# Reading the interface of a helical minibinder against a hydrogenase maturation protease

The target is a hydrogenase maturation protease from Deferribacterales: MEVVVFGAGNLLLSDEGLGVHLVKQMNDKYALTDEVEFYDGGTMGILATHKLEESSHVIIVDSLEAEGEAGELRLYKKEDIMLDKIPAKMSPHQIGLQEVLTISELRGKAPDTITFYGVIPESLESSVELSKPVQARLVEIEDMIVAELKELGVDLVYN

The starting binder has 63 residues: SREETIARLQRIVRFIQEIADDLIEVLERYGGSFSEEKRALIRYLIRKLFELKREYERMIAAQ

Structure prediction before any mutation:
């Protein structure tokens, strides 16, 4: 696959699931194509490695554990990830997505390009619903992803 | 099924071992040229991979 849009997070923890919500929405909204995959990465951890290493261009959407306003978007590129600029989610029993990407780079298998859309959550409570500021930001992120895909030669068609 | 679950877990264990072996080889072949911070990061990742592998092995044993 040339391009993957990778949504990460836990759908059951409100805004933590924002990346998965977006890719599921985009997968429903646009016609299937062989040029891009909208991938529900969930909380895969190390299992995400194969998916990310298979693509030349990776777009990631996930929540950030950082200080800032709810719904604030922070955009990172491959260089930013390799310089450890992305605030990492800590889990004692899982490898985070940033660690997976670092592992892939060390193995010489990292994608050619990475765009990471990080959103600061308002809520991490047990809920399947996104907060309003996060919902609003995802509209903007969808438009940015559509534009990025067009620059890569992928034109999405509505279902 | 229980057998399908065990098979999936075993594939994950093999994959984790493969990644850990790759990082060990990176450290053995190129570690001398890395900063101490980078070497420490690689050792940390290797340790974390073995901890994760043990968690999956416990899941297999509990089947």
């Amino acid at each position: 696959m040339e391009v993957v849009v990778f949504g990460a997070g836990n759908l059951l923890l409100s805004d933590e699931g924002l990346g998965v919500h977006l890719v599921k929405q985009m997968n429903d909204k646009y016609a299937l194509t062989d040029e891009v995959e909208f991938y529900d990465g969930g909380t895969m951890g190390i299992l995400a490695t194969h998916k990310l290493e298979e693509s030349s261009h990776v777009i990631i959407v996930d929540s950030l554990e950082a200080e800032g306003e709810a719904g604030e978007l922070r955009l990172y590129k491959k260089e930013d990830i390799m310089l450890d600029k992305i605030p990492a989610k800590m889990s004692p029993h899982q490898i985070g997505l940033q660690e997976v990407l670092t592992i892939s780079e060390l193995r010489g298998k990292a994608p050619d390009t990475i765009t990471f859309y990080g959103v600061i959550p308002e809520s991490l409570e047990s809920s399947v619903e996104l907060s309003k500021p996060v919902q609003a930001r995802l509209v903007e992120i969808e438009d940015m992803i559509v534009a990025e895909l067009k620059e890569l030669g992928v034109d999405l068609v509505y279902n | 099924s229980r057998e399908e679950t065990i098979a999936r877990l075993q594939r994950i264990v093999r994959f984790i071992q493969e990644i850990a072996d790759d990082l060990i080889e990176v450290l053995e072949r190129y570690g001398g040229s890395f900063s101490e911070e980078k070497r420490a990061l690689i050792r940390y990742l290797i340790r974390k991979l073995f901890e994760l592998k043990r968690e999956y092995e416990r899941m297999i044993a509990a089947q």

The binder rests two helices on a largely hydrophobic site. Its first helix meets target Ile46, Leu47, Thr49, His50, Leu106 and Arg107. Its second meets target Ile46, Glu99, Ile103 and Leu106, and hydrogen-bonds to a loop at target His93 and Gln94.

All structures and binding effects here are computed, so none should be taken as an experimental result. Each design is built on and compared with the best so far, the incumbent. Residues belong to the binder unless marked as the target's.

## Design 1: I12H

Ile12, in the first helix, packs against target Leu47. The predicted binding call for I12H is a gain, and this design becomes the incumbent.

His12 keeps that contact, while Leu23 picks up target Ile103. The ring may offer a packing face while tolerating solvent better than isoleucine, though the contacts give no clear explanation.

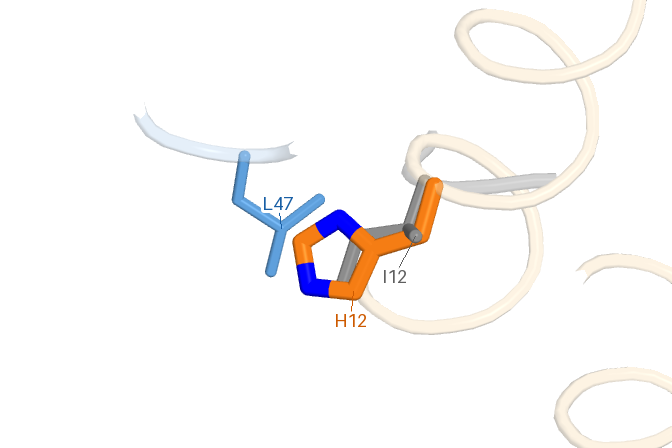
I12H beside target Leu47, with the old side chain gray, the new one orange and target residues blue. Throughout, dashed lines are the polar contacts of just the one model drawn; the text follows the consensus of the predictions, so the two can differ.

## Design 2: K38L

Lys38, in the second helix, only grazes target Leu106. Against the target, K38L makes for a much worse binder in the model.

Leu38 finds no lasting partner. Glu18 gains a salt bridge to target Arg107, but Leu23 and Leu49 both lose target Ile103. A hydrophobic residue at this margin may disturb how the helices sit.

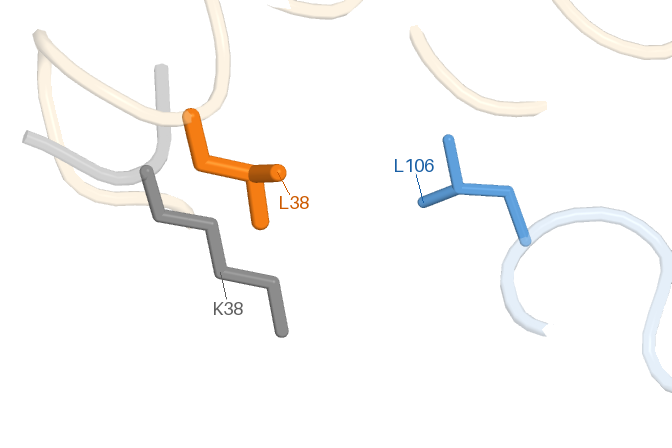
K38L with target Leu106.

## Design 3: E51W

Glu51, in the second helix, brushes target Pro92. With E51W, the binder is predicted to hold the target more loosely.

Trp51 makes no stable contact. The substitution probably trades a soluble, helix-friendly residue for a large ring with nowhere to bury itself.

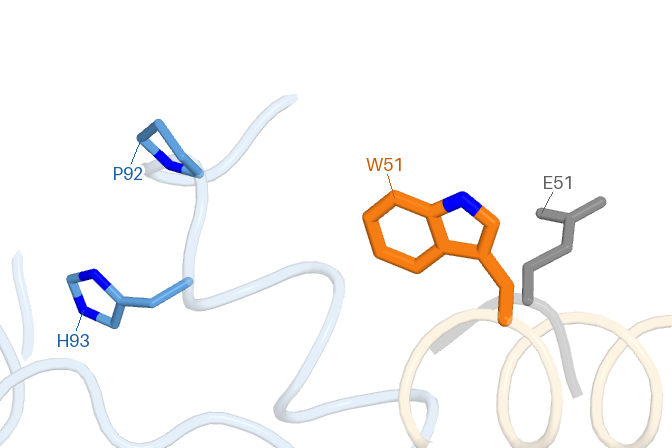
E51W with target Pro92 and His93.

## Design 4: L49A

Leu49, in the second helix, packs against target Ile46, Ile95 and Ile103. Modelled engagement of the target wanes with L49A.

Ala49 scarcely reaches target Ile46, and Lys48 loses its bonds to target Gln94 and Glu99. Ile16 and Ile19 gain some packing, but a methyl group likely leaves the space among the three isoleucines underfilled.

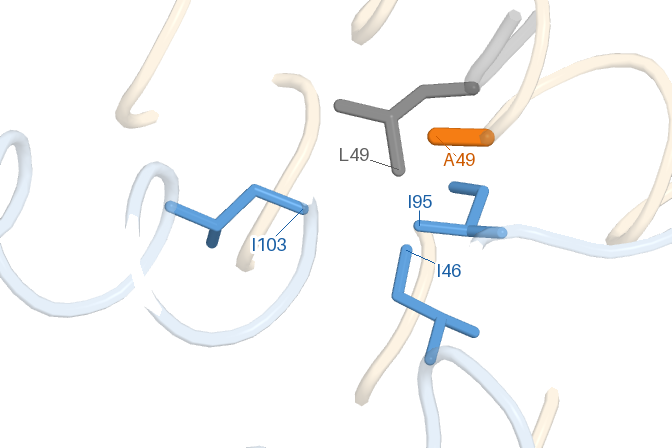
L49A with target Ile46, Ile95 and Ile103.

## Design 5: L45I and Y56H

In the second helix, Leu45 packs against target Glu99 and Ile103, and Tyr56 lightly touches target Leu47. Together, the substitutions sharply reduce predicted affinity.

Ile45 keeps both partners and adds target Thr102, whereas His56 has no consistent contact. Lys48 loses its bonds to target Gln94 and Glu99, and Leu49 loses target Ile95. Branching near the backbone at 45 may shift the helix, but either substitution could be responsible.

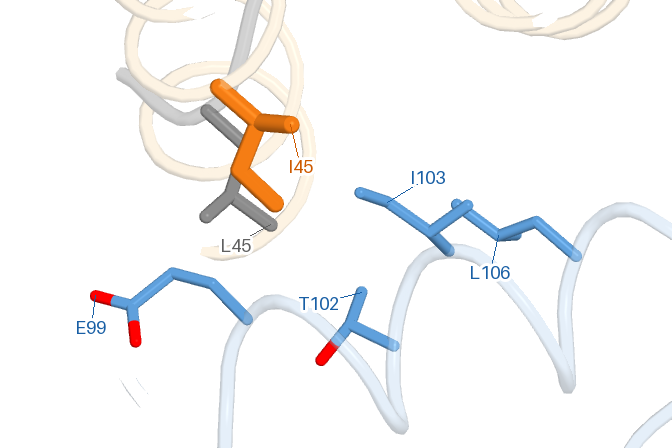
L45I with target Glu99, Thr102, Ile103 and Leu106.

## Design 6: L52I

Leu52, in the second helix, packs against target Ile46. Introduced into this binder, L52I has essentially no effect on predicted binding, so the incumbent stays.

Ile52 adds target Ile95, which Lys48 and Leu49 give up. Lys48 also swaps its salt bridge with target Glu99 for a hydrogen bond to the backbone of target Pro92. The gains and losses appear to cancel.

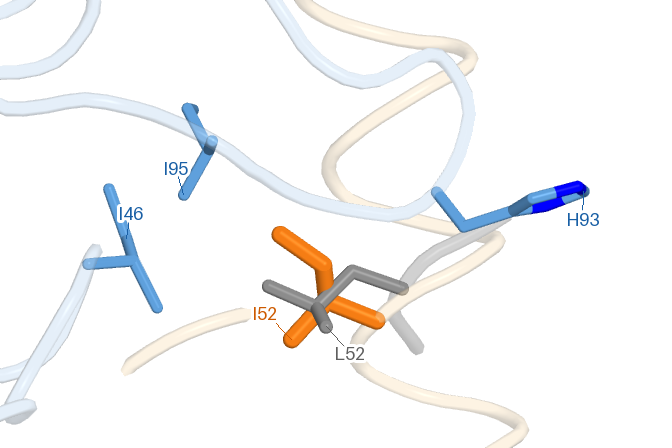
L52I with target Ile46, His93 and Ile95.

## Design 7: L45K

Leu45 lies against target Glu99 and Ile103. The computed call for L45K is a heavy loss.

The model cannot place this variant reliably, so there are no new contacts to read. Lysine could in principle pair with the glutamate, but burying a charge beside target Ile103 probably costs more.

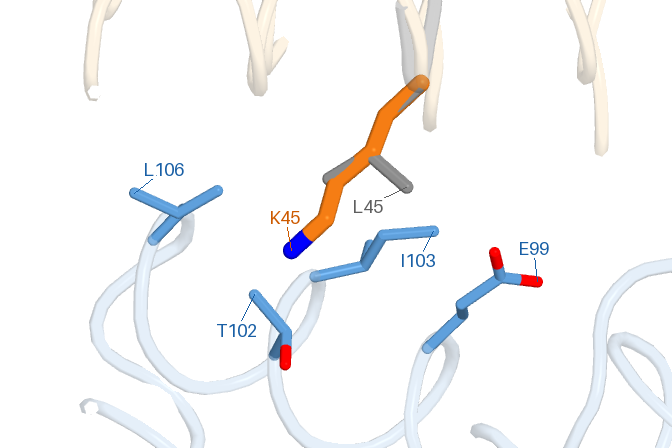
L45K laid onto the incumbent's pose, with target Glu99, Thr102, Ile103 and Leu106.

## Design 8: I42W and Y44K

In the second helix, Ile42 packs against target Leu106, while Tyr44 just reaches target Glu99. The pair makes for a far worse predicted binder.

No trustworthy arrangement of the complex emerges. Tryptophan may crowd target Leu106, and lysine removes an aromatic surface, but the two effects cannot be separated.

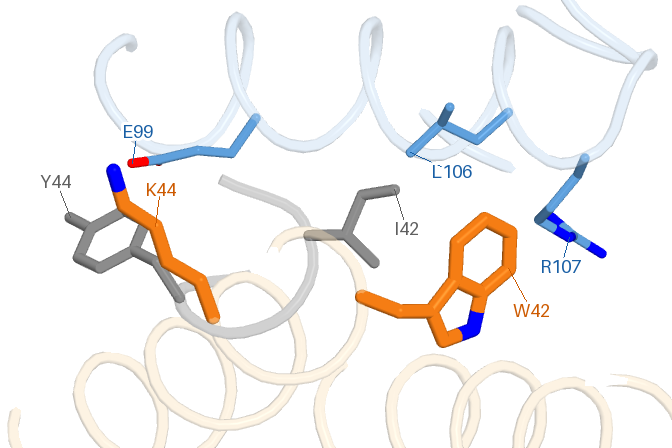
I42W and Y44K with target Glu99, Leu106 and Arg107.

## Design 9: I16F

Ile16, in the first helix, sits on target Ile46. With I16F, the binder is expected to grip the target much more loosely.

Phe16 touches both target Ile46 and Leu47. However, Leu23 and Leu49 lose target Ile103, and the salt bridge from Lys48 to target Glu99 breaks. The ring seems to act as a wedge, gaining local contact at the expense of the wider fit.

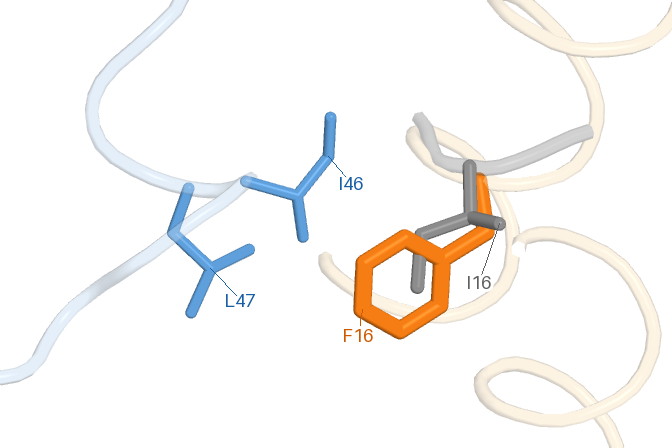
I16F with target Ile46 and Leu47.

## Design 10: L45V and L49Y

Leu45 and Leu49 share target Ile103 and between them also cover target Ile46, Ile95 and Glu99. Predicted engagement falls steeply when both substitutions are made.

The docking becomes uncertain. Valine shortens one central side chain while tyrosine adds bulk and a hydroxyl to the other, and either could spoil the fit.

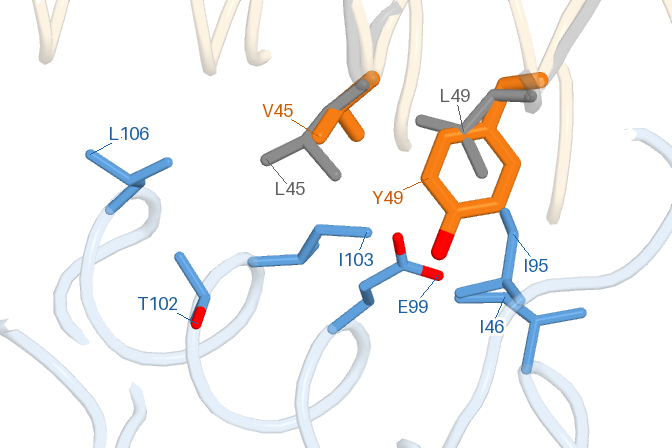
L45V and L49Y laid onto the incumbent's pose, with target Ile46, Ile95, Glu99, Thr102, Ile103 and Leu106.

## Design 11: D22N

Asp22, in the first helix, packs against target Arg107 and forms a salt bridge with it. The D22N substitution greatly reduces computed affinity.

Asn22 retains only a hydrogen bond to the arginine. Leu23 loses target Ile103, and Lys48 loses its bonds to target Gln94 and Glu99. Since the two side chains are nearly the same size, the negative charge is probably what matters.

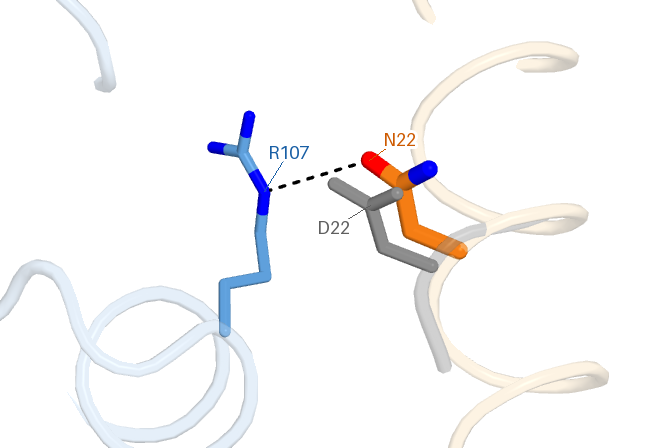
D22N with target Arg107.

## Design 12: L23F

Leu23, in the first helix, packs against target Ile103 and Leu106. Introducing L23F severely impairs predicted binding.

The model settles on no dependable binding mode. Phenylalanine is still hydrophobic, so its size and rigid shape are the likely trouble.

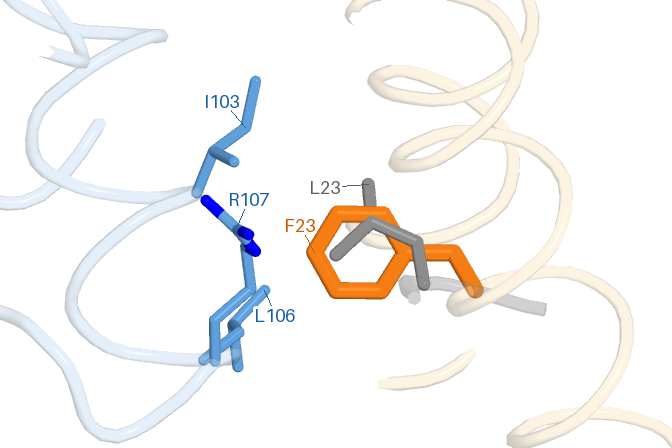
L23F with target Ile103, Leu106 and Arg107.

## Design 13: F15N

Phe15, in the first helix, rests on target Thr49. The modelled call for F15N is a loss.

Asn15 touches target His50 instead. Glu18 gains a salt bridge to target Arg107, while Lys48 loses its hydrogen bond to target Gln94. A small polar amide probably covers this patch poorly, and asparagine also tends to weaken helices.

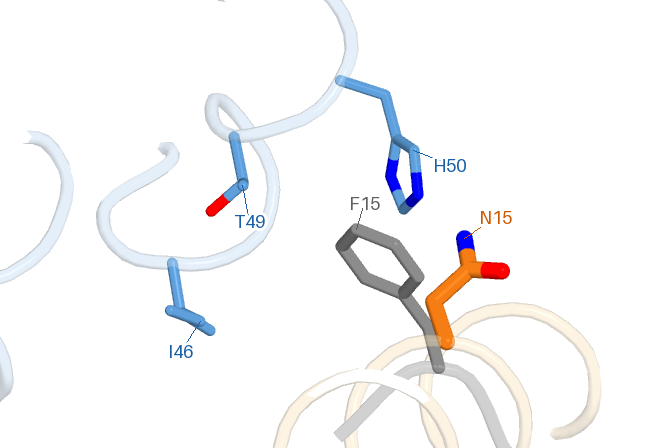
F15N with target Ile46, Thr49 and His50.

## Design 14: I19A and L23Y

In the first helix, Ile19 spans target Ile46, Thr49 and Arg107, and Leu23 meets target Ile103 and Leu106. These substitutions make for a much poorer binder in the prediction.

The complex has no well-defined geometry. The result agrees with L23F in suggesting that a ring does not fit at 23, although trimming Ile19 may also contribute.

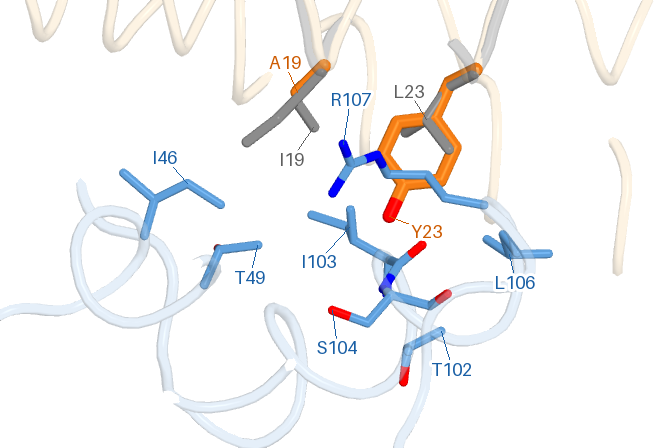
I19A and L23Y laid onto the incumbent's pose, with target Ile46, Thr49, Thr102, Ile103, Ser104, Leu106 and Arg107.

## Design 15: K38I and E55L

In the second helix, Lys38 skims target Leu106, and Glu55 packs against and hydrogen-bonds to target His93. With both replaced, the binder is predicted to attach far more loosely.

Neither new side chain holds a contact. Tyr56 gains target Leu47, but Ile16 and Ile19 lose target Ile46, and Leu23 loses target Ile103. Leucine cannot supply the hydrogen bond at 55, yet K38L hints that a hydrophobic residue at 38 could be damaging enough alone.

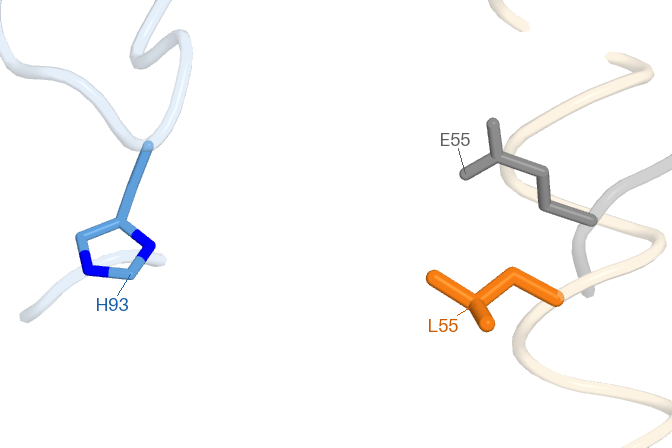
E55L with target His93.

## Design 16: D22P and Y44Q

Asp22 pairs with target Arg107, and Tyr44 makes glancing contact with target Glu99. Computed engagement drops drastically in the double variant.

Its position on the target is unresolved. Proline removes the charge, as D22N does, and is also likely to distort the helix. The share due to Y44Q is unknown.

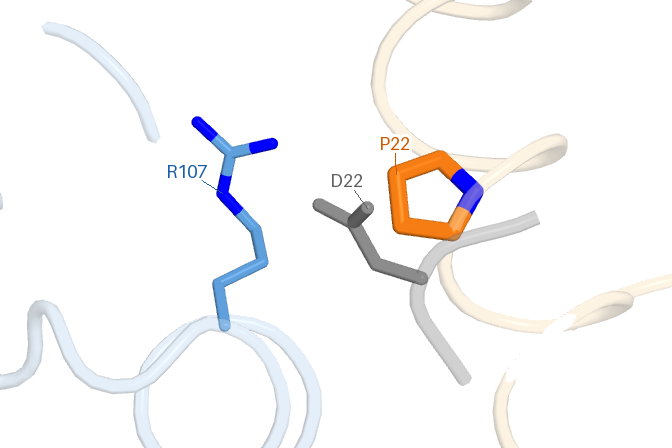
D22P with target Arg107.

## Design 17: F15L and L52I

Phe15 packs against target Thr49, and Leu52 against target Ile46. Together, the substitutions enhance predicted affinity, and this design becomes the incumbent.

Leu15 packs against target Leu47 and His50. Ile52 moves to target Ile95, which Lys48 and Leu49 relinquish. L52I alone is about neutral, which points toward F15L, though the two may depend on each other. Leucine plausibly keeps the hydrophobic cover that asparagine lacks while fitting more easily than phenylalanine.

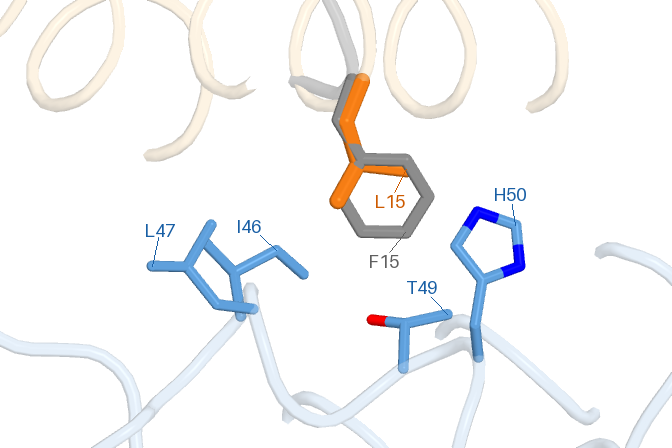
F15L with target Ile46, Leu47, Thr49 and His50.

## Design 18: L41K

Leu41, in the second helix, packs against a target loop at Leu83, Asp84, Lys85 and Ile86. Introduced into the new incumbent, L41K impairs modelled binding.

Lys41 leaves the loop and only brushes target Gln98 and Thr102, while Ile52 regains target Ile46. Despite its charged residues, the loop seems to favor a nonpolar partner.

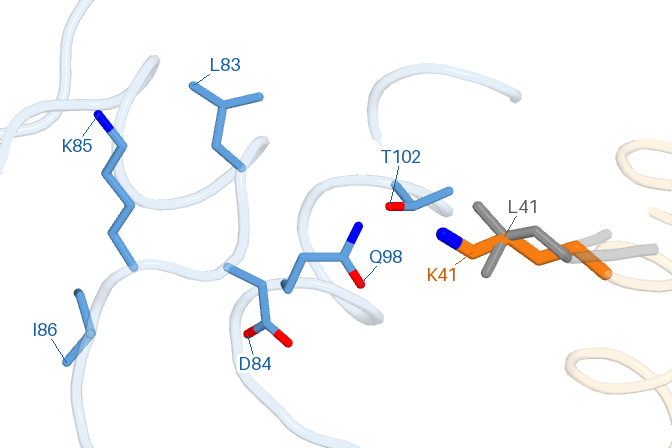
L41K with target Leu83, Asp84, Lys85, Ile86, Gln98 and Thr102.

## Design 19: L49A on the new incumbent

Leu49 now packs against target Ile46 and Ile103. The predicted call for L49A in this background is a loss.

Ala49 again hardly reaches target Ile46. Despite a few new contacts from the first helix, Leu23 loses target Ile103, Lys48 loses target Gln94, and Ile52 loses target Ile95. Similar results in two backgrounds suggest that leucine's bulk helps seat its neighbors.

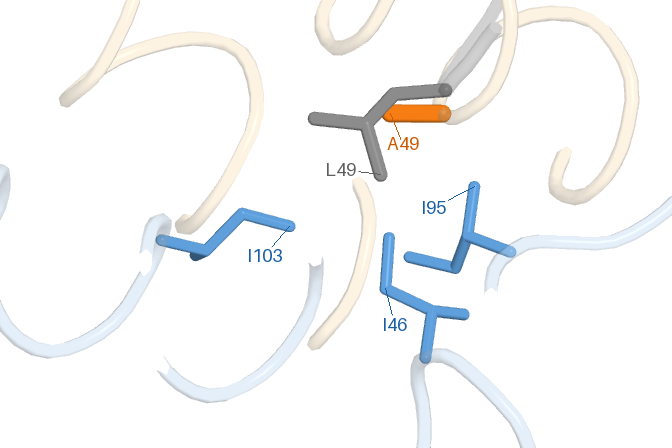
L49A with target Ile46, Ile95 and Ile103.

## What this target wants from a binder

The best overall is design 17, which carries I12H, F15L and L52I. Its interface is modelled with confidence, and its predicted binding is far better than that of the starting binder.

Its sequence is: SREETIARLQRHVRLIQEIADDLIEVLERYGGSFSEEKRALIRYLIRKLFEIKREYERMIAAQ

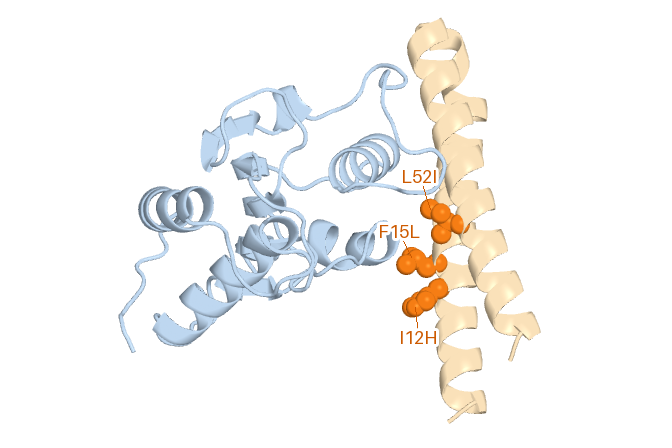
The final complex, with the target pale blue, the binder pale orange and side chains that differ from the start as orange spheres.

The predictions favor a closely fitted aliphatic center. Ile16, Ile19 and Leu49 cover target Ile46, while Leu23, Ile42, Leu45 and Leu49 cover target Ile103 and Leu106. At one end, histidine at 12 and leucine at 15 suit target Leu47, and position 52 accepts leucine or isoleucine. Leucine is preferred over lysine at 41, against the target loop from Leu83 to Ile86, where Glu37 and Tyr44 also pack.

Among the polar contacts, the clearest preference is for a negative charge at 22, opposite target Arg107. Lys48 hydrogen-bonds to the backbone of target Ser91 and Gln94 in the final model, although it is never varied.

The predictions argue against aromatic rings at 16 and 23, lysine at 41 or 45, alanine at 49, asparagine at 15 or 22, and hydrophobic replacements at the marginal positions 38 and 51. An added local contact appears to be worth little if it unseats the rest of the interface.